A binder for this site on a putative ComF operon protein from Bacillota faced a mixed chemical problem. Helices presented valine, isoleucine and alanine side chains, which favor burial, alongside acidic and basic ones, which need water or a polar partner. A nanobody had to cover the first kind without stranding the second.

Target sequence: MLKNYVEVAVAEVFDDVLAEIRKRKPDLCGCERCREDVMAIALNRLPPKYIATDKGEIFTSVDFSRVGGKAEIIANLIPAFELVDKRPRHVR

Starting nanobody: QVQLVESGGGLVQPGGSLRLSCVDSRSTANVIFENWYRQAPGKERELVAALDFRGREEYADSVKGRFTISRDNAKNTVYLQMRDLKPEDTAVYYCNLIVFGGGGLSPWGQGTQVTVSS

Folding the sequences together gives this model.
Amino acid sequence: MLKNYVEVAVAEVFDDVLAEIRKRKPDLCGCERCREDVMAIALNRLPPKYIATDKGEIFTSVDFSRVGGKAEIIANLIPAFELVDKRPRHVR
Amino acid sequence: QVQLVESGGGLVQPGGSLRLSCVDSRSTANVIFENWYRQAPGKERELVAALDFRGREEYADSVKGRFTISRDNAKNTVYLQMRDLKPEDTAVYYCNLIVFGGGGLSPWGQGTQVTVSS
Repeated sequence: MLKNYVEVAVAEVFDDVLAEIRKRKPDLCGCERCREDVMAIALNRLPPKYIATDKGEIFTSVDFSRVGGKAEIIANLIPAFELVDKRPRHVR
Repeated sequence: QVQLVESGGGLVQPGGSLRLSCVDSRSTANVIFENWYRQAPGKERELVAALDFRGREEYADSVKGRFTISRDNAKNTVYLQMRDLKPEDTAVYYCNLIVFGGGGLSPWGQGTQVTVSS
């Protein structure tokens, strides 16, 4: 099956980054709608890295060298959180 | 605003060691990720090492096993310990931070020159 490995990598760090931001901004929204918006913004700014996987393959750990390193992912994820924080799109 | 000052560079023989320092004049409370980059003449700036808020380290393959990133929170200082230096490590070294509210990477400082030659 075809998979964008960058999506796997961003998902791996997402909750850790959210938790760290919340230490400084406890009211940062973590709902599913905001998560999807943040993920979309970040993924659209990162070069995709499509891989072919065997059916049923399970990733137990992420190899960040395959996606240009964790620093690049976080550098695009943080501004995505900032954008969504300014204009959340969720049910009131 | 973040203002980063790199120091500790110099001329060293192959196989030598240097420790680079990066001082952040602001509180470390907003920092998500600390990085060292380098840029050799005529090349693009490349990530060398990174340290996240959980203390996990990341290194470029070319420096793995030779370089160590660390942080001293009491001094607001990030270090890059370089051992077994090679001519291909010759570059200007820059530190950088990722902070929430900063729009990504912090502004680049002037860097510190590392020259490895016999």

The interfaces below were generated by a model, and their binding effects were predicted, not measured. Numbering runs sequentially along each chain, not by an antibody scheme. Target residues are identified as such, and all others belong to the nanobody, whose binding loops are CDR1, CDR2 and CDR3. Each round began from the running best, initially the starting nanobody.

## Round 1

A29D+N35Y+G103K+G104F appeared detrimental to predicted binding. The backbones of Ala29 (CDR1) and Gly103 (CDR3) had hydrogen-bonded to the target's Arg24 and Glu82, while Asn35 and Gly104 were peripheral. Replacing glycines can restrict a loop, but the variant could not be placed reliably, so the cause stayed open.

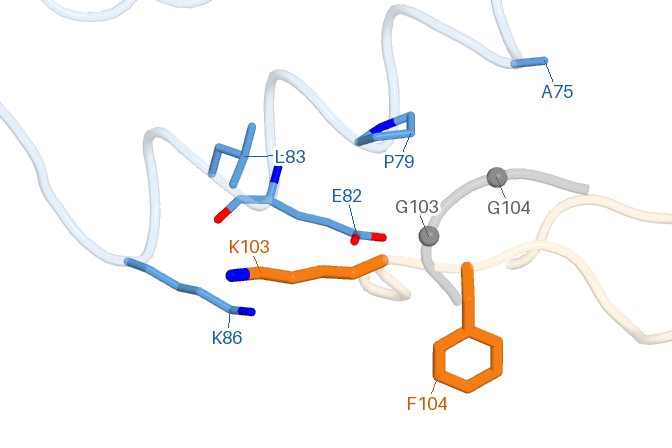
G103K and G104F are overlaid on the earlier pose near the target's Ala75, Pro79 and Glu82, with old side chains gray, new ones orange and target residues blue. Each close-up shows one of several predicted models, with close polar atoms joined by dashes; the text counts only contacts that most of the models share.

## Round 2

The binding call for T28L+V99A was a loss. Thr28 in CDR1 had only grazed the target's Arg24, and Val99 in CDR3 the target's Ile78 and Glu82. Such light contacts did not explain the result, and no dependable complex emerged.

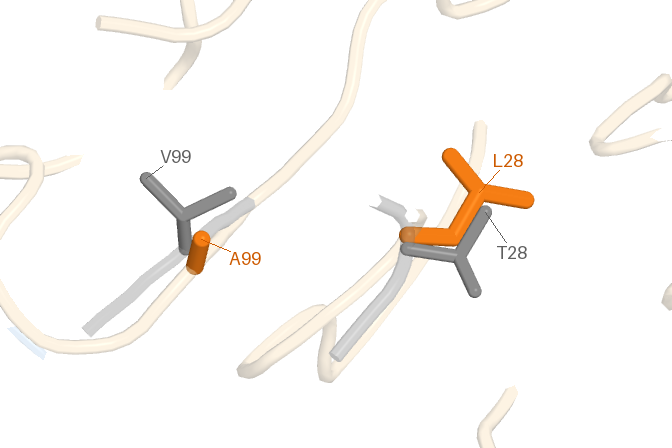
V99A and T28L are shown, with no target residue close enough to draw.

## Round 3

Given F33P+G103K, the model expected diminished binding. Phe33 in CDR1 had rested against the target's Lys70, Ala71 and Ile74. Proline offers less surface and constrains the backbone, but with the pose uncertain and Gly103 also replaced, it could not be singled out.

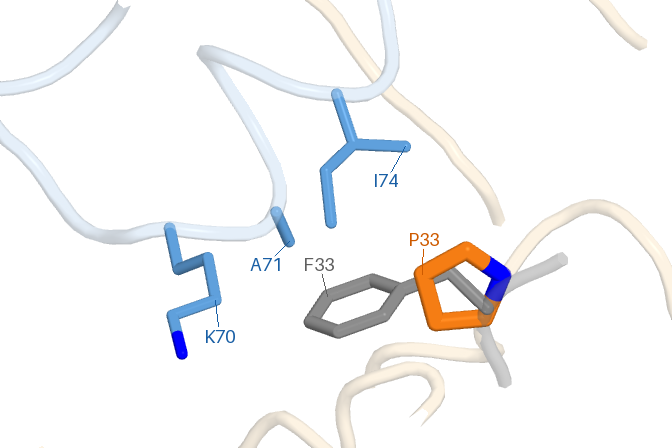
F33P is shown beside the target's Lys70, Ala71 and Ile74.

## Round 4

Predicted affinity for T28S+V31D+R54Y+F100V went down, with no trustworthy pose. Thr28 and Val31 had been marginal contacts. Arg54 in CDR2, however, had formed a salt bridge with the target's Asp16, which tyrosine cannot do, and Phe100 in CDR3 had covered the target's Ile21, Phe81 and Glu82.

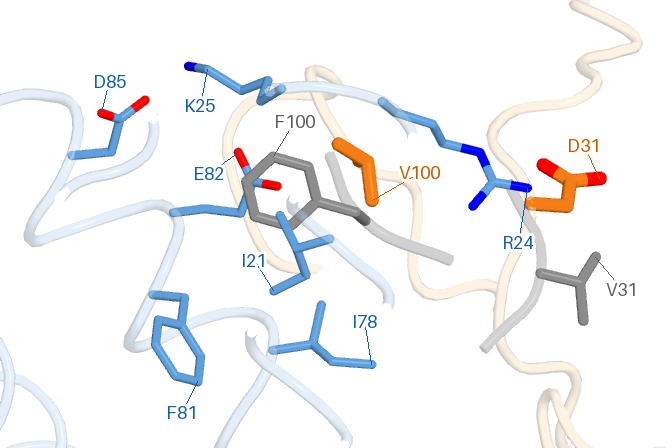
F100V and V31D are shown with the target's Ile21, Arg24, Phe81 and Glu82.

## Round 5

I98V+G104D was expected to weaken binding. Ile98 in CDR3 had lain against the target's Ile74, Ala75 and Ile78. The pair trimmed that side chain and added charge near the target's nonpolar Ala75 and Pro79, though the new arrangement was too uncertain to interpret.

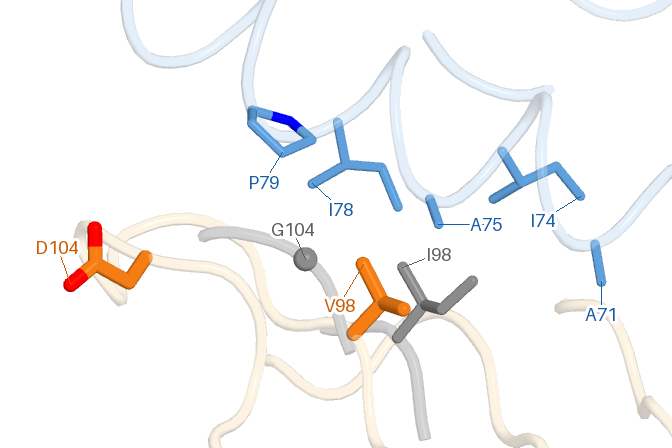
I98V and G104D are shown with the target's Ile74, Ala75, Ile78 and Pro79.

## Round 6

R56E+F100V appeared inconsequential for predicted binding. Arg56 in CDR2 had sat near the target's like-charged Lys70, and glutamate turned that encounter into a salt bridge. Val100 kept the target's Ile21 but exchanged its Phe81 and Glu82 for Arg24 and Lys25. Packing lost there and elsewhere may have offset the better charge pairing, and the starting nanobody remained the running best.

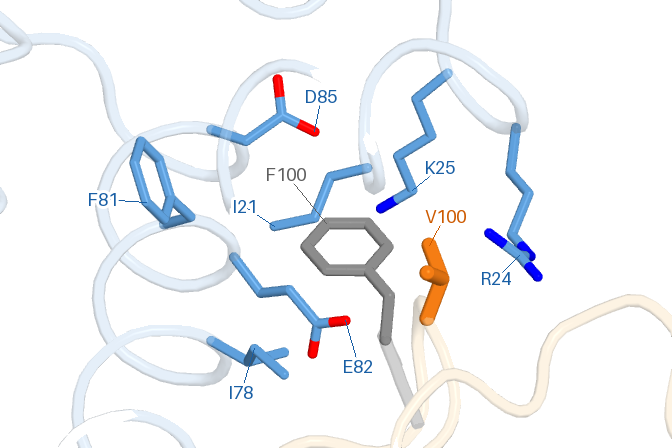
F100V is shown among the target's Ile21, Arg24, Lys25 and Phe81.

## Round 7

For F33Y+F100H+G102E+G103P, the binding call was a loss, without a credible pose. Both contacting phenylalanines became more polar, and both glycines had bonded through their backbones to the target's Glu82. Proline cannot donate such a bond and glutamate might repel that acid, but neither explanation was isolated.

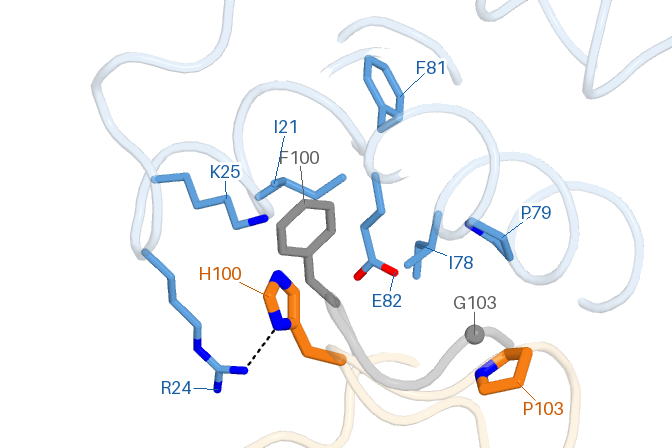
F100H and G103P are shown near the target's Ile21, Phe81 and Glu82.

## Round 8

With T28D+N30I, the model expected improved binding. In CDR1, Asn30 had hydrogen-bonded to the target's Arg24. Ile30 gave up that bond but leaned on both Arg24 and Ile21 of the target, while Ile32 gained the target's Val17 and Ile74. Asp28, like the threonine, only brushed that arginine.

An arginine's carbon stem is a packing surface too, so nonpolar burial may have helped, as might Asp28's opposite charge. The pair was carried forward as the running best.

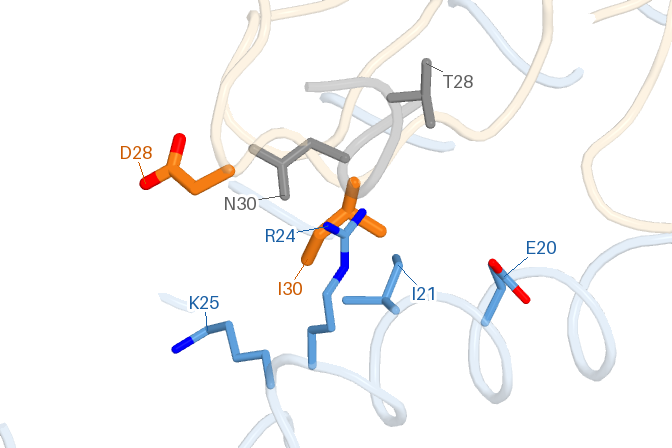
N30I and T28D are shown near the target's Ile21, Arg24 and Lys25.

## Round 9

Predicted affinity for I32L+N35D+D52E+R54Y fell sharply, and no convincing complex was found. Ile32 had spanned the target's Val17, Glu20, Ile74 and Ile78, while Asp52 and Arg54 in CDR2 had paired with the target's Lys70 and Asp16. Disturbing all these together may have been too much.

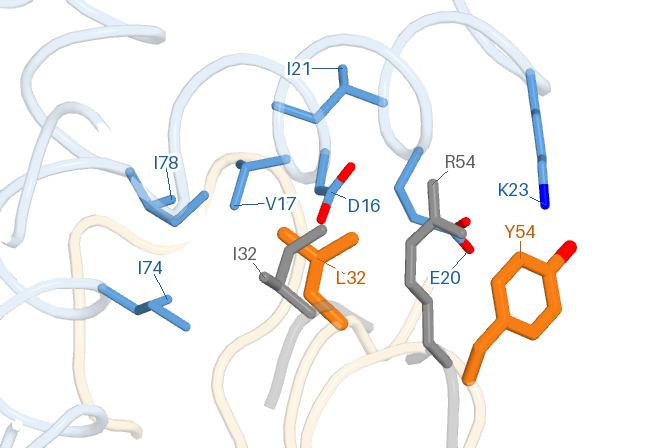
I32L and R54Y are overlaid on the earlier pose near the target's Asp16, Val17, Glu20 and Ile78.

## Round 10

F33L+R54Q+G102P+S106R was expected to improve binding. Leu33 kept the target's Ala71 and Ile74 but released its Lys70. Gln54 surrendered the salt bridge to the target's Asp16, stayed against that residue and hydrogen-bonded to the target's Lys70. A neutral amide plausibly suited a spot between opposite charges.

In CDR3, Pro102 lost the glycine's backbone bond to the target's Glu82, and Arg106 made no lasting contact. All four replacements entered the running best, their separate contributions unknown.

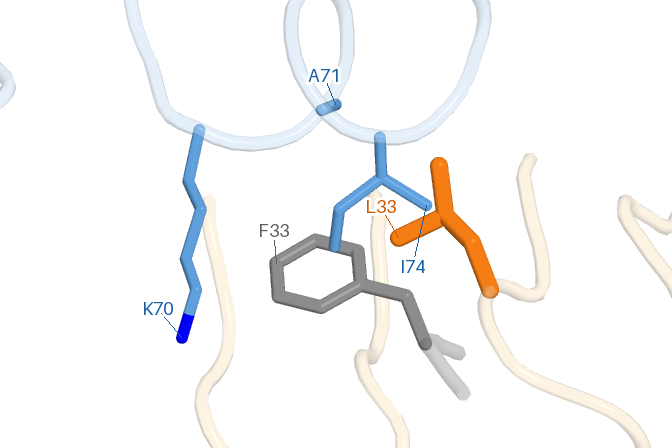
F33L is shown against the target's Lys70, Ala71 and Ile74.

## Round 11

D28L+I30V+L33A+F53V appeared strongly detrimental to predicted binding. It removed a peripheral charge and shrank Ile30, Leu33 and Phe53, the last a CDR2 residue covering the target's Asp16, Val17 and Glu20. Lost nonpolar surface was a reasonable suspect, though no reliable pose supported it.

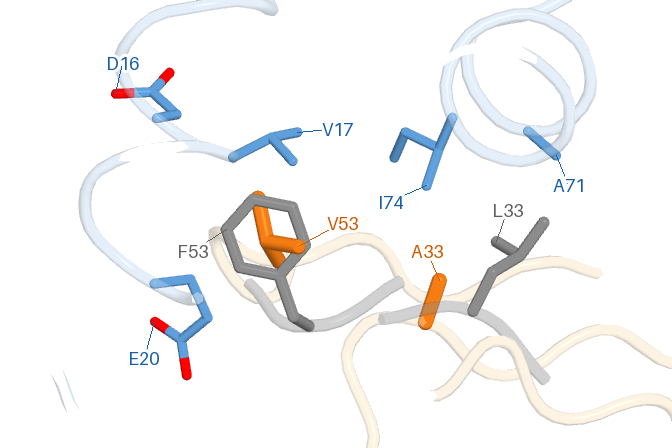
F53V and L33A are shown with the target's Val17, Glu20, Ala71 and Ile74.

## Round 12

The binding call for Q54L+I98L+F100Y+G101D was a large loss. Leu98 added the target's Ile74, and Tyr100 hydrogen-bonded to the target's Asp85 but left its Leu28 and Ile78. Leu54 could not keep the hydrogen bond to the target's Lys70, and Asp52's salt bridge there also vanished. Asp101 retained the glycine's backbone bond to the target's Glu82, but brought a like charge that may have added to the cost.

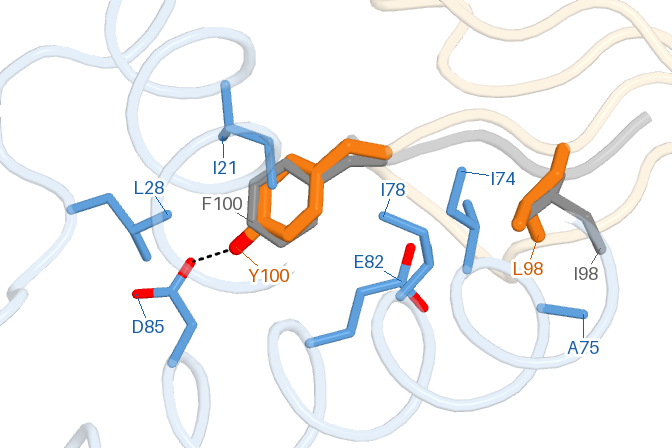
F100Y and I98L are shown with the target's Ile21, Ile74, Ile78 and Asp85.

## Round 13

Given D28N+I32D+A50P+F53I, the model expected greatly diminished binding and could not settle on a pose. Ile32 had touched the target's Ile74 and Ile78, where an aspartate would be costly to bury. The lost ring at 53, or proline at the peripheral CDR2 position 50, could also have contributed.

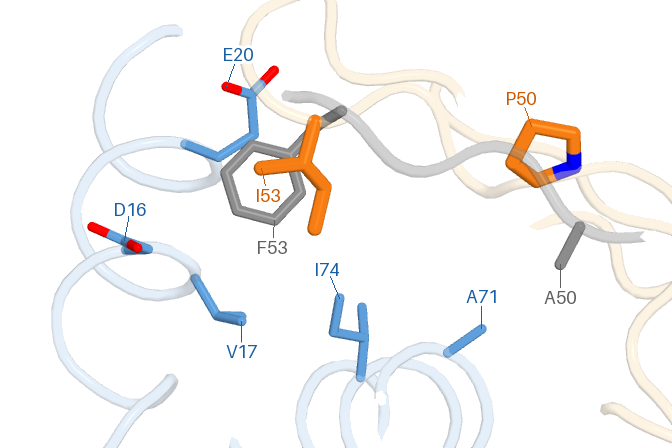
F53I and A50P are shown with the target's Asp16, Val17, Glu20 and Ala71.

## Round 14

Predicted affinity for F53Y+R56G+I98D+F100I stayed about the same. Tyr53 kept the target's Val17 and Glu20 and hydrogen-bonded to the backbone of the target's Asp16, while Gly56 removed a like charge near the target's Lys70. Asp98 still met the target's Ala75 and Ile78, and Ile100 covered less than phenylalanine had.

Asp52's salt bridge disappeared again, so its loss alone probably did not explain round 12. Nothing was carried forward.

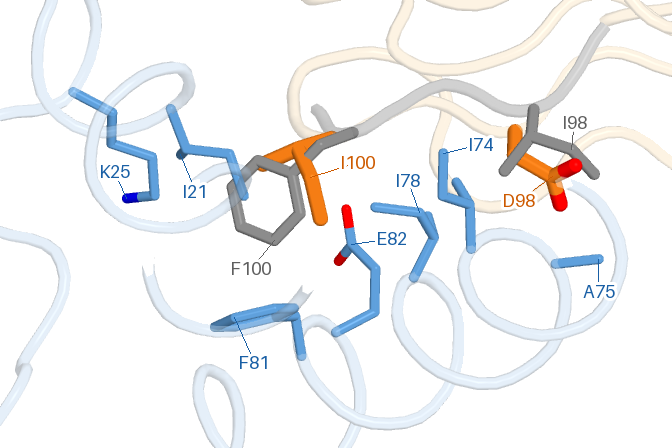
F100I and I98D are shown with the target's Ile21, Ala75, Ile78 and Glu82.

## Round 15

D52E+F53L+I98Y+G101S was expected to weaken binding considerably. It lengthened the acid paired with the target's Lys70, removed the ring over the target's Val17 and Glu20, and enlarged residues 98 and 101. The placement was too doubtful to show which mattered.

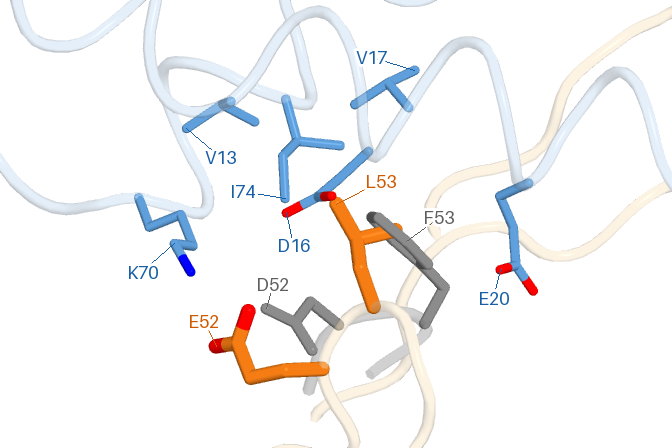
F53L and D52E are shown with the target's Val17, Glu20 and Lys70.

## Round 16

A29L+I32L+V99I+G101S appeared beneficial to predicted binding. Leu32 kept the target's Ile78 and traded its Ile74 for Val17 and Glu20, while Asp52 and Phe53 picked up that Ile74. Leu29 and Ser101 preserved the backbone bonds to the target's Arg24 and Glu82, and Ile99 stayed peripheral.

Better-shared packing may explain the gain, and this variant became the running best. I32L and G101S had each appeared in a losing set, which shows how little a combination says about one member.

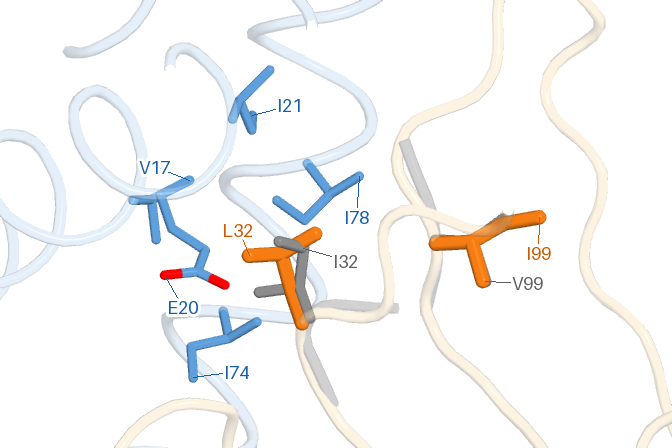
I32L and V99I are shown with the target's Val17, Glu20, Ile74 and Ile78.

## Round 17

The binding call for R56D+I98Q+P102D+G103D was essentially no change. Arg56 had by then been lying against the target's Phe64 and Lys70, and Asp56 exchanged that packing for a salt bridge to the lysine. Gln98 loosened contact with the target's Ala75 and Ile78. Asp102 approached the target's like-charged Asp85, and position 103 remained out of contact.

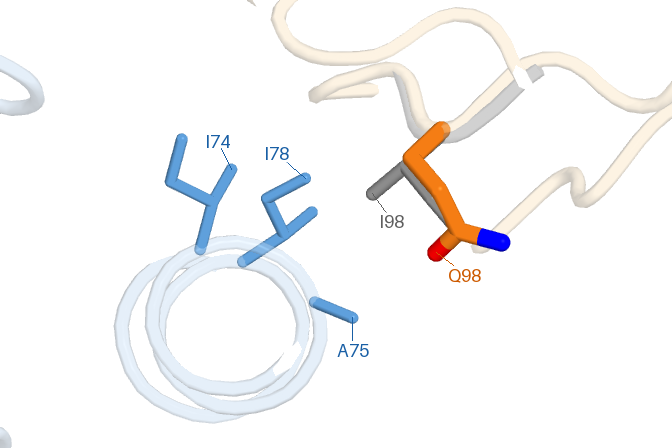
I98Q is shown beside the target's Ile74, Ala75 and Ile78.

## Round 18

Given R56D+I98Q alone, the model expected roughly unaltered binding. The same salt bridge formed and the same packing loosened, perhaps cancelling out. Comparison with round 17 suggested that the aspartates at 102 and 103 had mattered little. Neither variant displaced the running best.

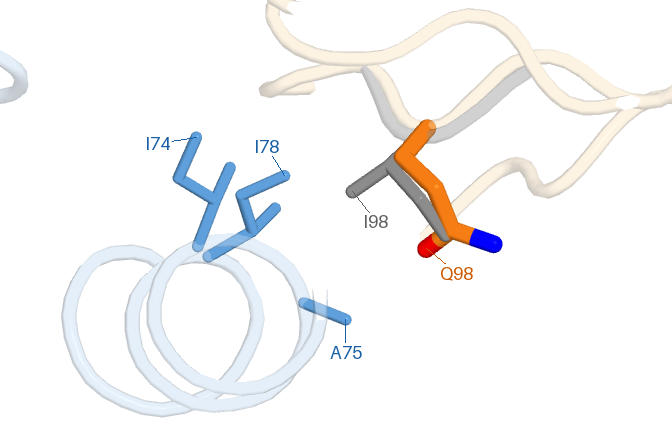
I98Q is shown with the target's Ile74, Ala75 and Ile78.

## Round 19

Predicted affinity for S27T+F53V+I98V+S101N dropped steeply. Phe53 had covered the target's Asp16, Val17, Glu20 and Ile74, but Val53 reached only the glutamate. Asp52 lost packing, and Gln54 lost a hydrogen bond to the target's Asp16. Val98 and Asn101 kept their predecessors' contacts, and Thr27 shed only a faint one, so a loosened CDR2 was the likeliest explanation.

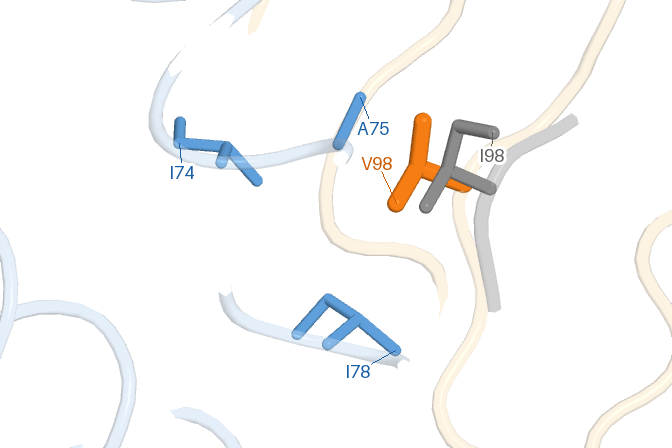
I98V is shown against the target's Ile74, Ala75 and Ile78.

## What the predictions favor

The best design overall came from round 16 and retained the replacements of rounds 8 and 10. Its predicted binding was far better than the start's, with moderate confidence in the interface.

Final nanobody: QVQLVESGGGLVQPGGSLRLSCVDSRSDLIVLLENWYRQAPGKERELVAALDFQGREEYADSVKGRFTISRDNAKNTVYLQMRDLKPEDTAVYYCNLIIFSPGGLRPWGQGTQVTVSS

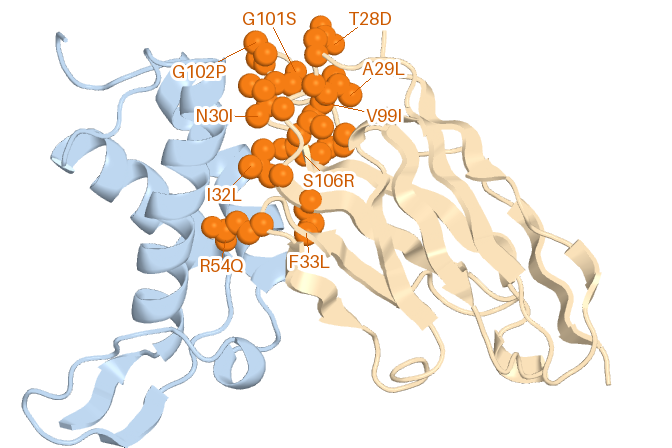
The whole final complex is shown, target pale blue and binder pale orange, with side chains that differ from the start as orange spheres.

The predictions favored nonpolar cover for the target's Val17, Ile21, Ala71, Ile74 and Ile78, supplied by Ile30, Leu32, Leu33, Phe53 and Phe100. Position 53 seemed to need an aromatic ring: tyrosine appeared tolerated, whereas every set with valine, isoleucine or leucine there fared far worse. Positions 98 and 100 were more forgiving, with polar residues at 98 and aliphatic ones at 100 occurring in level results.

Around that core, the predictions favored Asp52 paired with the target's Lys70, and neutral Gln54 bridging that lysine and the target's Asp16. The backbones of residues 28 and 29 held the target's Arg24, while the backbone of Ser101 and, in the final model, a salt bridge from Arg106 held the target's Glu82.

The predictions argued against losing the ring at 53, shrinking 33 to alanine or proline, lengthening Asp52, or placing aspartate at 32 or 101. Since every replacement came with others, these are cautions rather than isolated effects.